Researcher: Which surface does this minibinder cover?

Modeller: A sheet face and neighbouring helix of immunity protein 10, from a Mycobacteriales polymorphic toxin system. All structures and binding effects here are predicted, not measured.

Researcher: The target sequence is: MIADHTSGFAIDDLTVGPFAHGFGTTGDGRPYAFRTVRSSLRLEIYRADLTTDVPGPEDVVAVAEARVTDIDLDDERSVVALVRDMIPDAVPVEAAPDREMTTVRALLGRISSVIDGM

The starting binder is: SYMFILPIRWRSGGRNYLFRIQPFYDKDDNILRVDSFNMYDDDGGGVDEDGRHKFLKRLVVNEPFDLSDYTEDEAVLIIARFIVREMNRMIQ

Structure prediction before any mutation:
Amino acid sequence: MIADHTSGFAIDDLTVGPFAHGFGTTGDGRPYAFRTVRSSLRLEIYRADLTTDVPGPEDVVAVAEARVTDIDLDDERSVVALVRDMIPDAVPVEAAPDREMTTVRALLGRISSVIDGM
Amino acid sequence: SYMFILPIRWRSGGRNYLFRIQPFYDKDDNILRVDSFNMYDDDGGGVDEDGRHKFLKRLVVNEPFDLSDYTEDEAVLIIARFIVREMNRMIQ
């Protein structure tokens, strides 16, 4: 866990590497997640009042994206700094669920249920 | 494209674990990716004063699943078996 006590920013989980990703909490208490996609890092901020432990695309209230072609994704400090700097630049969006999103969410729910039965 | 957070509670060897996976769905290619597993201690509720589980281990696998290759029922079983296999390997 990485935290900035002055801003309240935190990363609760961070994986470095070519598919860097993670999640945490913004300074104003909203959950967020991020992940590399091709040559960019995408960050999604979720609504603060989640009703489930599994936030998904329908919970997204803001997004940010930054190129990472010049970022050392194996360097934790570099990834943390990028994520922290992206959050204030996130742009509000309306969640627009579609058929593929609903199908994948249902698939993940079924996978979880199968594993629970093992 | 869509990001998800998938928590899985797993009991093995008399111990309780929490695994967190961030599946990513690439809509353009119809691929669901499972890139890493983050394993946490879940014994005794597992959380510290900040409400966070104690981190134990990470495994990076970078595994894509092309959902065009499977029926929904097949994908559920194949991906569930993969996840269980990797969790058990991490515990060993």

Binder Y40 hydrogen-bonds to target D13, while binder R58 salt-bridges D13 and hydrogen-bonds to L14 and T15. How do Y40→N and R58→T change predicted affinity?

Modeller: It falls sharply, and no reliable binding arrangement emerges. The shorter side chains probably cannot reach that target strand. The starting design remains the incumbent, the best so far, which only an improvement replaces.

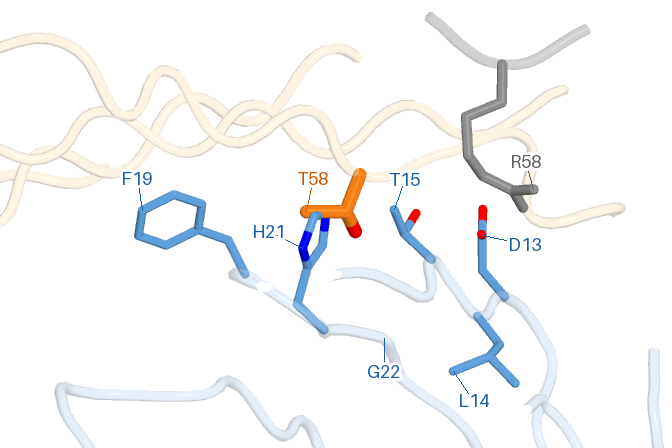
R58→T overlaid on the earlier pose, with the old side chain gray, the new orange, and target residues including D13, L14 and T15 blue. Dashes in these pictures mark polar contacts in a single prediction; the text follows the consensus of the predictions, so the two can differ.

Researcher: Binder R33 sits near the like-charged target R35, and binder R52 contacts target M1 and D12. Would R33→H with R52→K destabilise the complex?

Modeller: No, predicted stability stays about the same, so neither is kept. Both new residues lack steady contacts. Relieving repulsion may offset losing the D12 salt bridge.

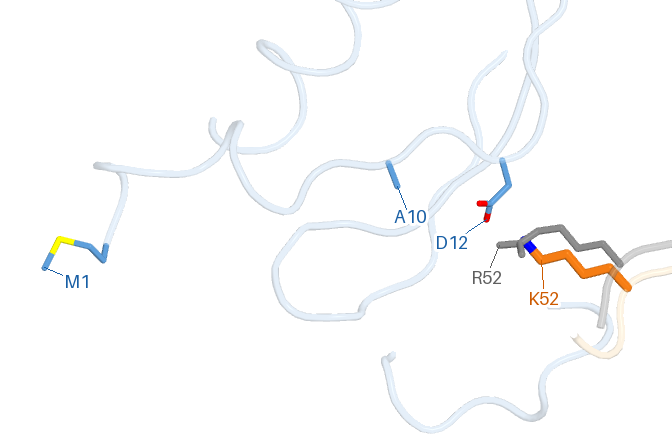
R52→K beside target M1, A10 and D12.

Researcher: Binder F4 lies against target P57, V104, R105 and L108, and binder D35 salt-bridges target R35. Do F4→Y and D35→A make binding less effective?

Modeller: No, predicted binding improves, making this mutant the incumbent. Y4 keeps those contacts, adds target V54 and G56, and hydrogen-bonds to M101's backbone. Binder I5 gains a backbone hydrogen bond with target P55. These gains plausibly outweigh the lost salt bridge, though neither swap is isolated.

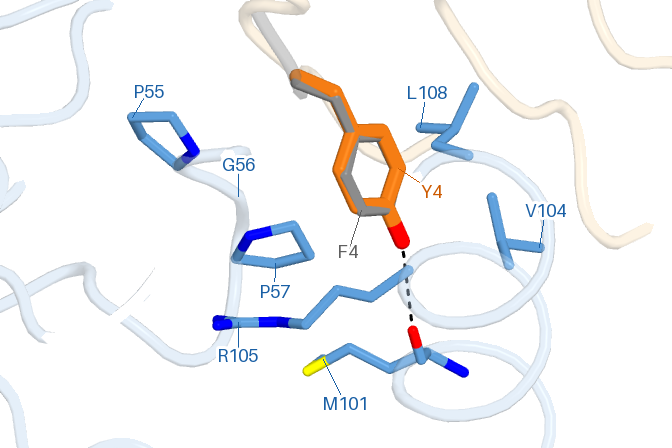
F4→Y among target P57, M101, V104 and L108.

Researcher: Binder K27 salt-bridges target D98 and E100, while binder F82 has no steady partner. Is the K27→E, F82→V mutant worse than the incumbent?

Modeller: Yes, it is predicted to be worse. Neither new residue holds the target. Glutamate is probably repelled by that acidic pair, though V82 might also disturb the binder's helix.

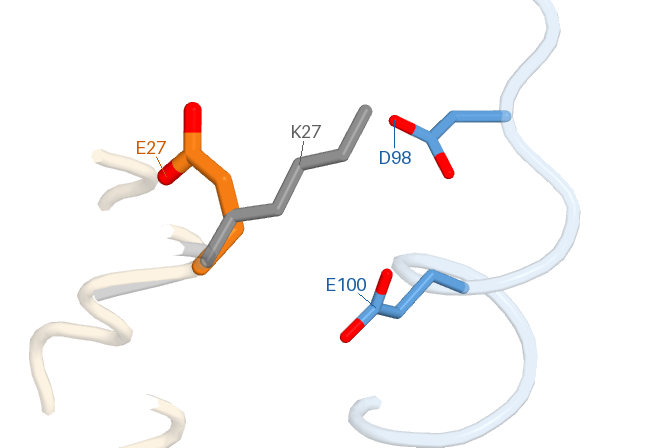
K27→E beside target D98 and E100.

Researcher: Binder Y4 bonds to target M101, and binder F24 touches target H21 and R35. What do Y4→F and F24→Y do to affinity?

Modeller: Predicted affinity falls. F4 preserves the packing but lacks the hydroxyl for bonding to M101, and Y24 loses H21. Either loss could matter.

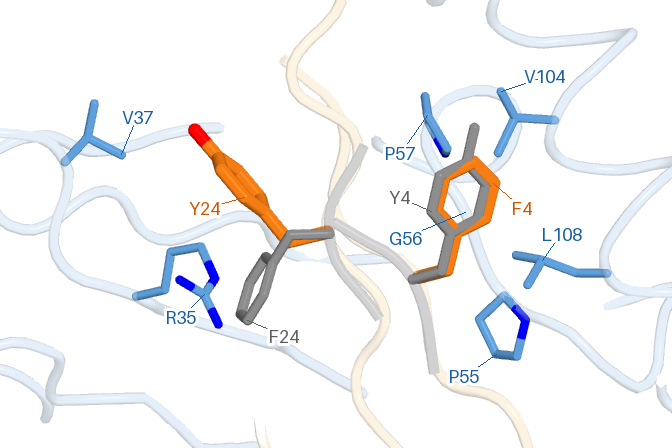
Y4→F and F24→Y near target R35, P57 and V104.

Researcher: Binder P23 rests against target L108. Would P23→F, together with Y4→F beside target M101, destabilise the complex?

Modeller: Yes, destabilisation is predicted. F23 still meets L108, but hydrogen bonds to target M101, D98 and P55 disappear, suggesting a loosened first binder strand.

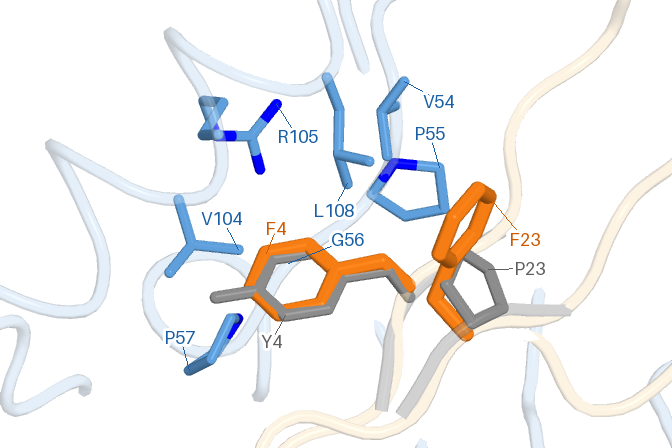
Y4→F and P23→F near target P55, V104 and L108.

Researcher: Binder Y4 lies between the target's loop and helix, and binder R58 holds target D13 and L14. Do Y4→H and R58→K make binding less effective?

Modeller: Yes, the prediction is weaker binding. K58 retains both partners and adds target T15, whereas H4 keeps only target L108. The smaller, more polar ring is the likelier cause.

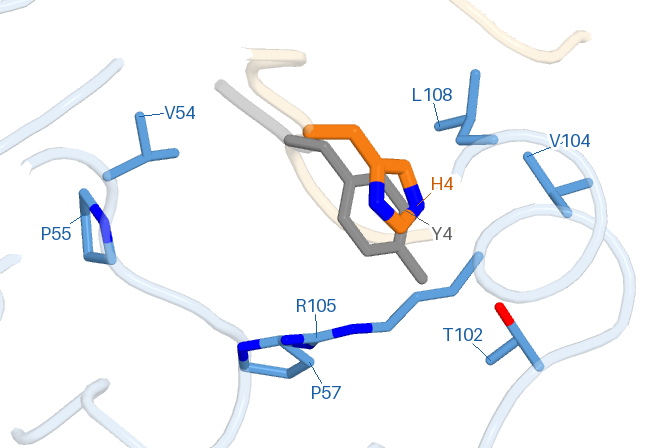
Y4→H among target P57, V104 and L108.

Researcher: Binder I5 and R20 touch target F23, I5 also holds target P55, and binder A35 grazes target H21. Is the I5→V, R20→V, A35→Y mutant worse?

Modeller: Yes, it is modelled as worse. Both valines reach F23, but V5 loses P55, and Y35 only brushes target F19. Shortening isoleucine may loosen packing against the target loop.

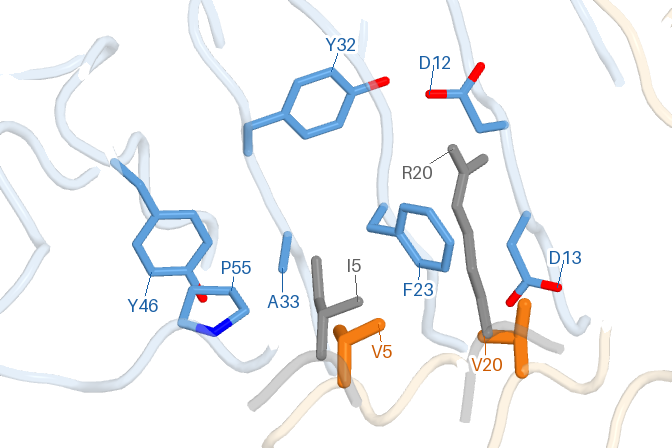
I5→V and R20→V near target D13, F23 and P55.

Researcher: Binder Q22 hydrogen-bonds to target G22's backbone, and binder S36 to target H21. How does affinity respond to Q22→N and S36→R?

Modeller: Predicted affinity drops. Both bonds vanish, and R36 lies against target F19 instead. Asparagine is probably too short, and arginine too long, for the original partners.

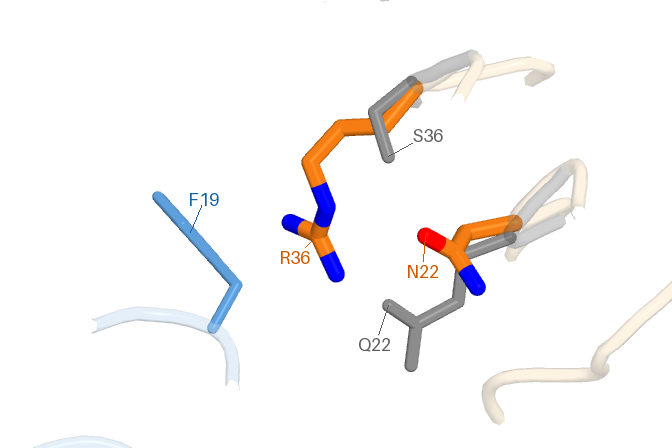
Q22→N and S36→R with target F19, the old binder overlaid on the new pose.

Researcher: Binder R20 touches target F23, and binder R52 meets target M1 and D12. Would R20→Y with R52→K destabilise the complex?

Modeller: No, stabilisation is predicted, and both swaps carry forward. Y20 lies against F23, K52 only grazes target I11, and binder I5 gains target A33, although binder R58 loses its salt bridge. Aromatic packing may explain the gain, since the earlier mutant containing R52→K is neutral.

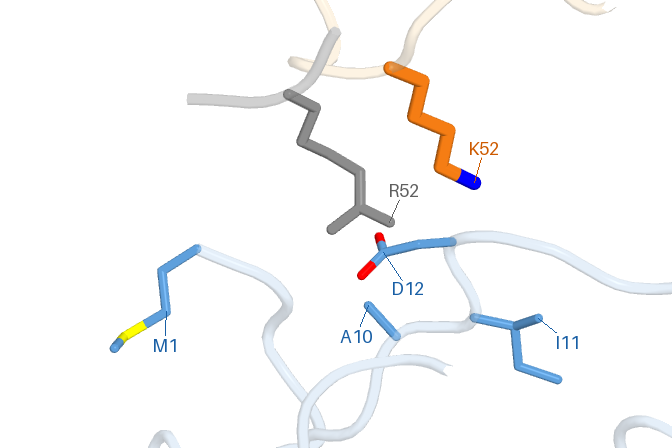
R52→K beside target M1, I11 and D12.

Researcher: Binder N38 touches target D13 and bonds to T15, while binder loop residues G45 and D50 lack steady contacts. Do N38→S, G45→P and D50→N make binding less effective?

Modeller: No, it is predicted to be more effective, giving a new incumbent. S38 hydrogen-bonds to D13, and binder R58 regains its D13 salt bridge, perhaps because serine leaves more room. P45 and N50 stay off the target but could contribute indirectly.

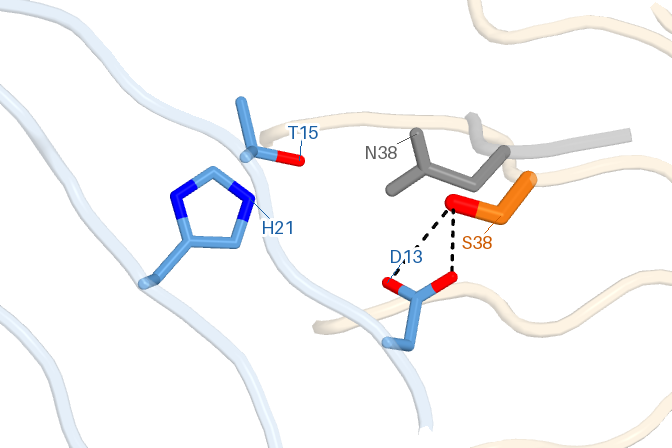
N38→S beside target D13, T15 and H21.

Researcher: Binder Y20 meets target F23, and binder D73 salt-bridges target R110. Is the Y20→L, D73→E mutant worse than the incumbent?

Modeller: Yes, far worse in the prediction. L20 still touches F23, but E73 scarcely meets R110, and binder I5 loses target A33 and Y46. Shape and reach seem to matter beyond hydrophobicity and charge.

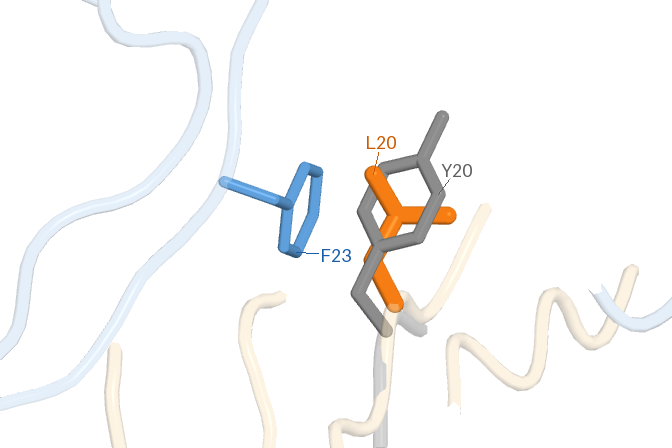
Y20→L beside target F23.

Researcher: Binder P7 grazes target D53 and S112, and binder I8 rests on target S112 and I115. How do P7→Q and I8→H change affinity?

Modeller: Predicted affinity falls steeply. H8 adds hydrogen bonds to target S112 and D116, but Q7 has no steady partner, and bonds to target D98 and M101 disappear. Replacing proline or introducing polarity may shift the whole strand.

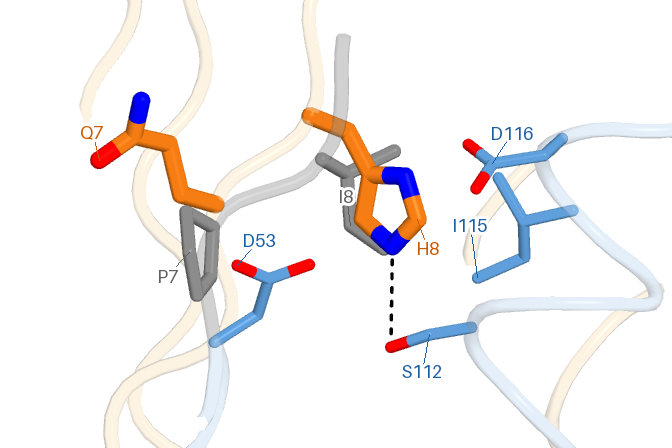
P7→Q and I8→H near target D53, S112, I115 and D116.

Researcher: Binder S1 bonds to target R35, binder L6 touches target V54 and L108, and binder W10 covers target I115 and M118. Would S1→E, L6→V and W10→E destabilise the complex?

Modeller: Yes, severe destabilisation is predicted, with no dependable bound structure. Putting a charge against hydrophobic I115 and M118 is a plausible cause, though the swaps cannot be separated.

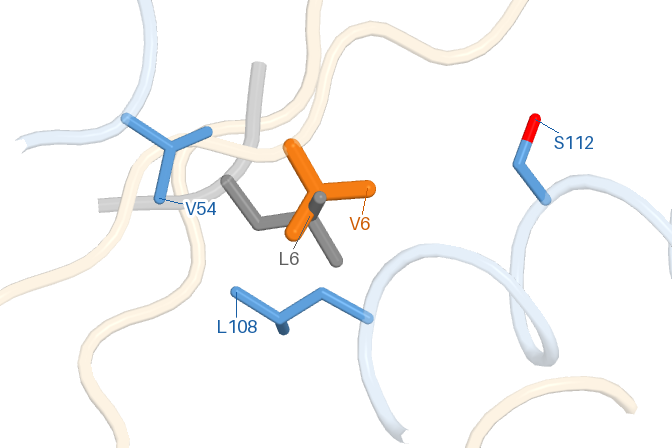
L6→V near target V54, L108 and S112.

Researcher: Binder M3 lies across target A33, F34, R35 and E44. Binder L32 skims the target helix, and binder E72 salt-bridges target R110. Do M3→Q, L32→F and E72→L make binding less effective?

Modeller: Yes, predicted binding is much weaker. Q3 bonds to F34's backbone but loses A33 and E44. F32 and L72 both touch target L107, which apparently cannot repay the lost sheet packing and salt bridge.

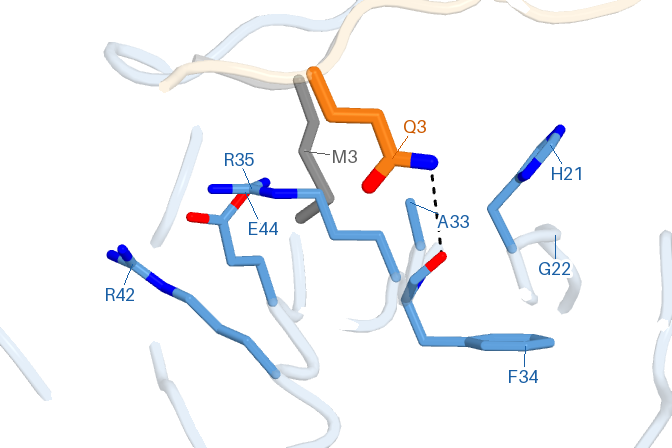
M3→Q beside target A33, F34, R35 and E44.

Researcher: Binder Y4 bonds to target M101, while binder P23 and F24 cover target L108, H21 and R35. Is the Y4→F, P23→F, F24→W mutant worse?

Modeller: Yes, it is predicted to be far worse. The larger rings find no new partners, the M101 bond goes, and binder I5 loses contacts. Crowding may compound the missing hydroxyl.

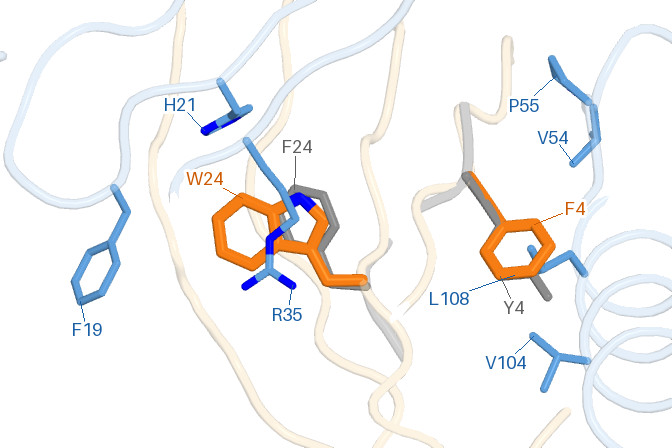
Y4→F and F24→W near target H21, R35, V104 and L108.

Researcher: Binder K27 pairs with target D98 and E100, and binder S36 bonds to target H21. What happens to affinity with K27→S and S36→L?

Modeller: Predicted affinity drops greatly. S27 only brushes E100, and L36 touches H21 without hydrogen-bonding. Losing polar interactions at both sites probably explains it.

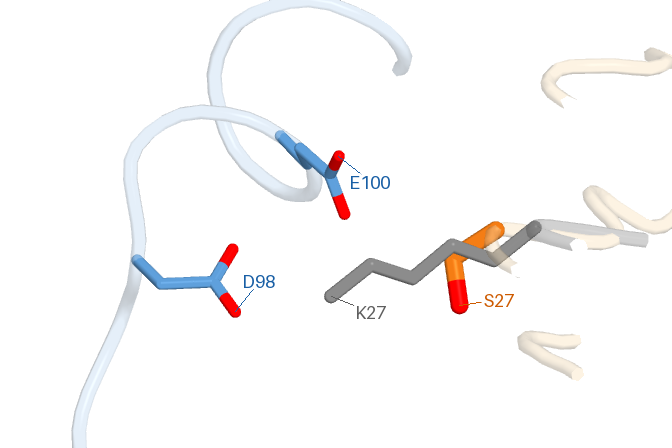
K27→S beside target D98 and E100.

Researcher: Which design is best overall?

Modeller: The incumbent carrying F4→Y, R20→Y, D35→A, N38→S, G45→P, D50→N and R52→K, predicted to bind far better than the start: SYMYILPIRWRSGGRNYLFYIQPFYDKDDNILRVASFSMYDDDGPGVDENGKHKFLKRLVVNEPFDLSDYTEDEAVLIIARFIVREMNRMIQ

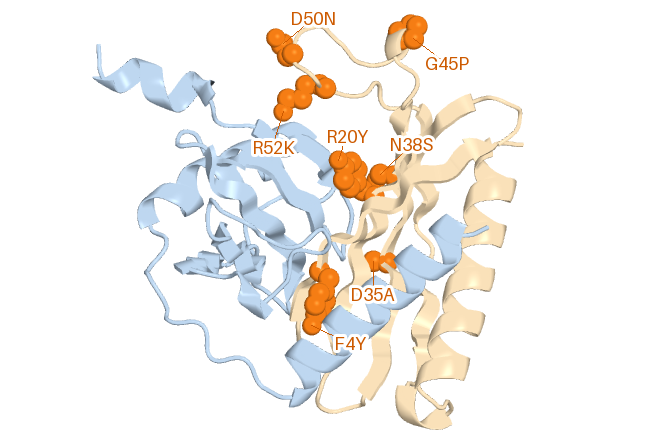
The final complex, target pale blue and binder pale orange, with side chains changed from the start as orange spheres.

Researcher: What does this target want from a binder?

Modeller: The predictions favor a snug, largely hydrophobic first strand: binder M3 and I5 on the target sheet, and L6, I8 and W10 along the target helix. Tyrosine suits binder position 4, combining packing with a hydrogen bond, and position 20, against target F23. Binder V76, I79, A80, I83 and V84 also cover the helix, though no swap tests them.

Around that core, they favor matched charges: binder K27 for target D98 and E100, binder R58 for target D13, and binder E72 and D73 for target R110. Binder Q22, S36, S38 and Y40 supply hydrogen bonds.

Because the swaps come in groups, individual preferences remain inferences. Still, the predictions favor keeping those charge pairs, avoiding extra bulk at binder positions 23, 24 and 36, and avoiding shorter or strongly polar replacements in the first strand, even when they add hydrogen bonds.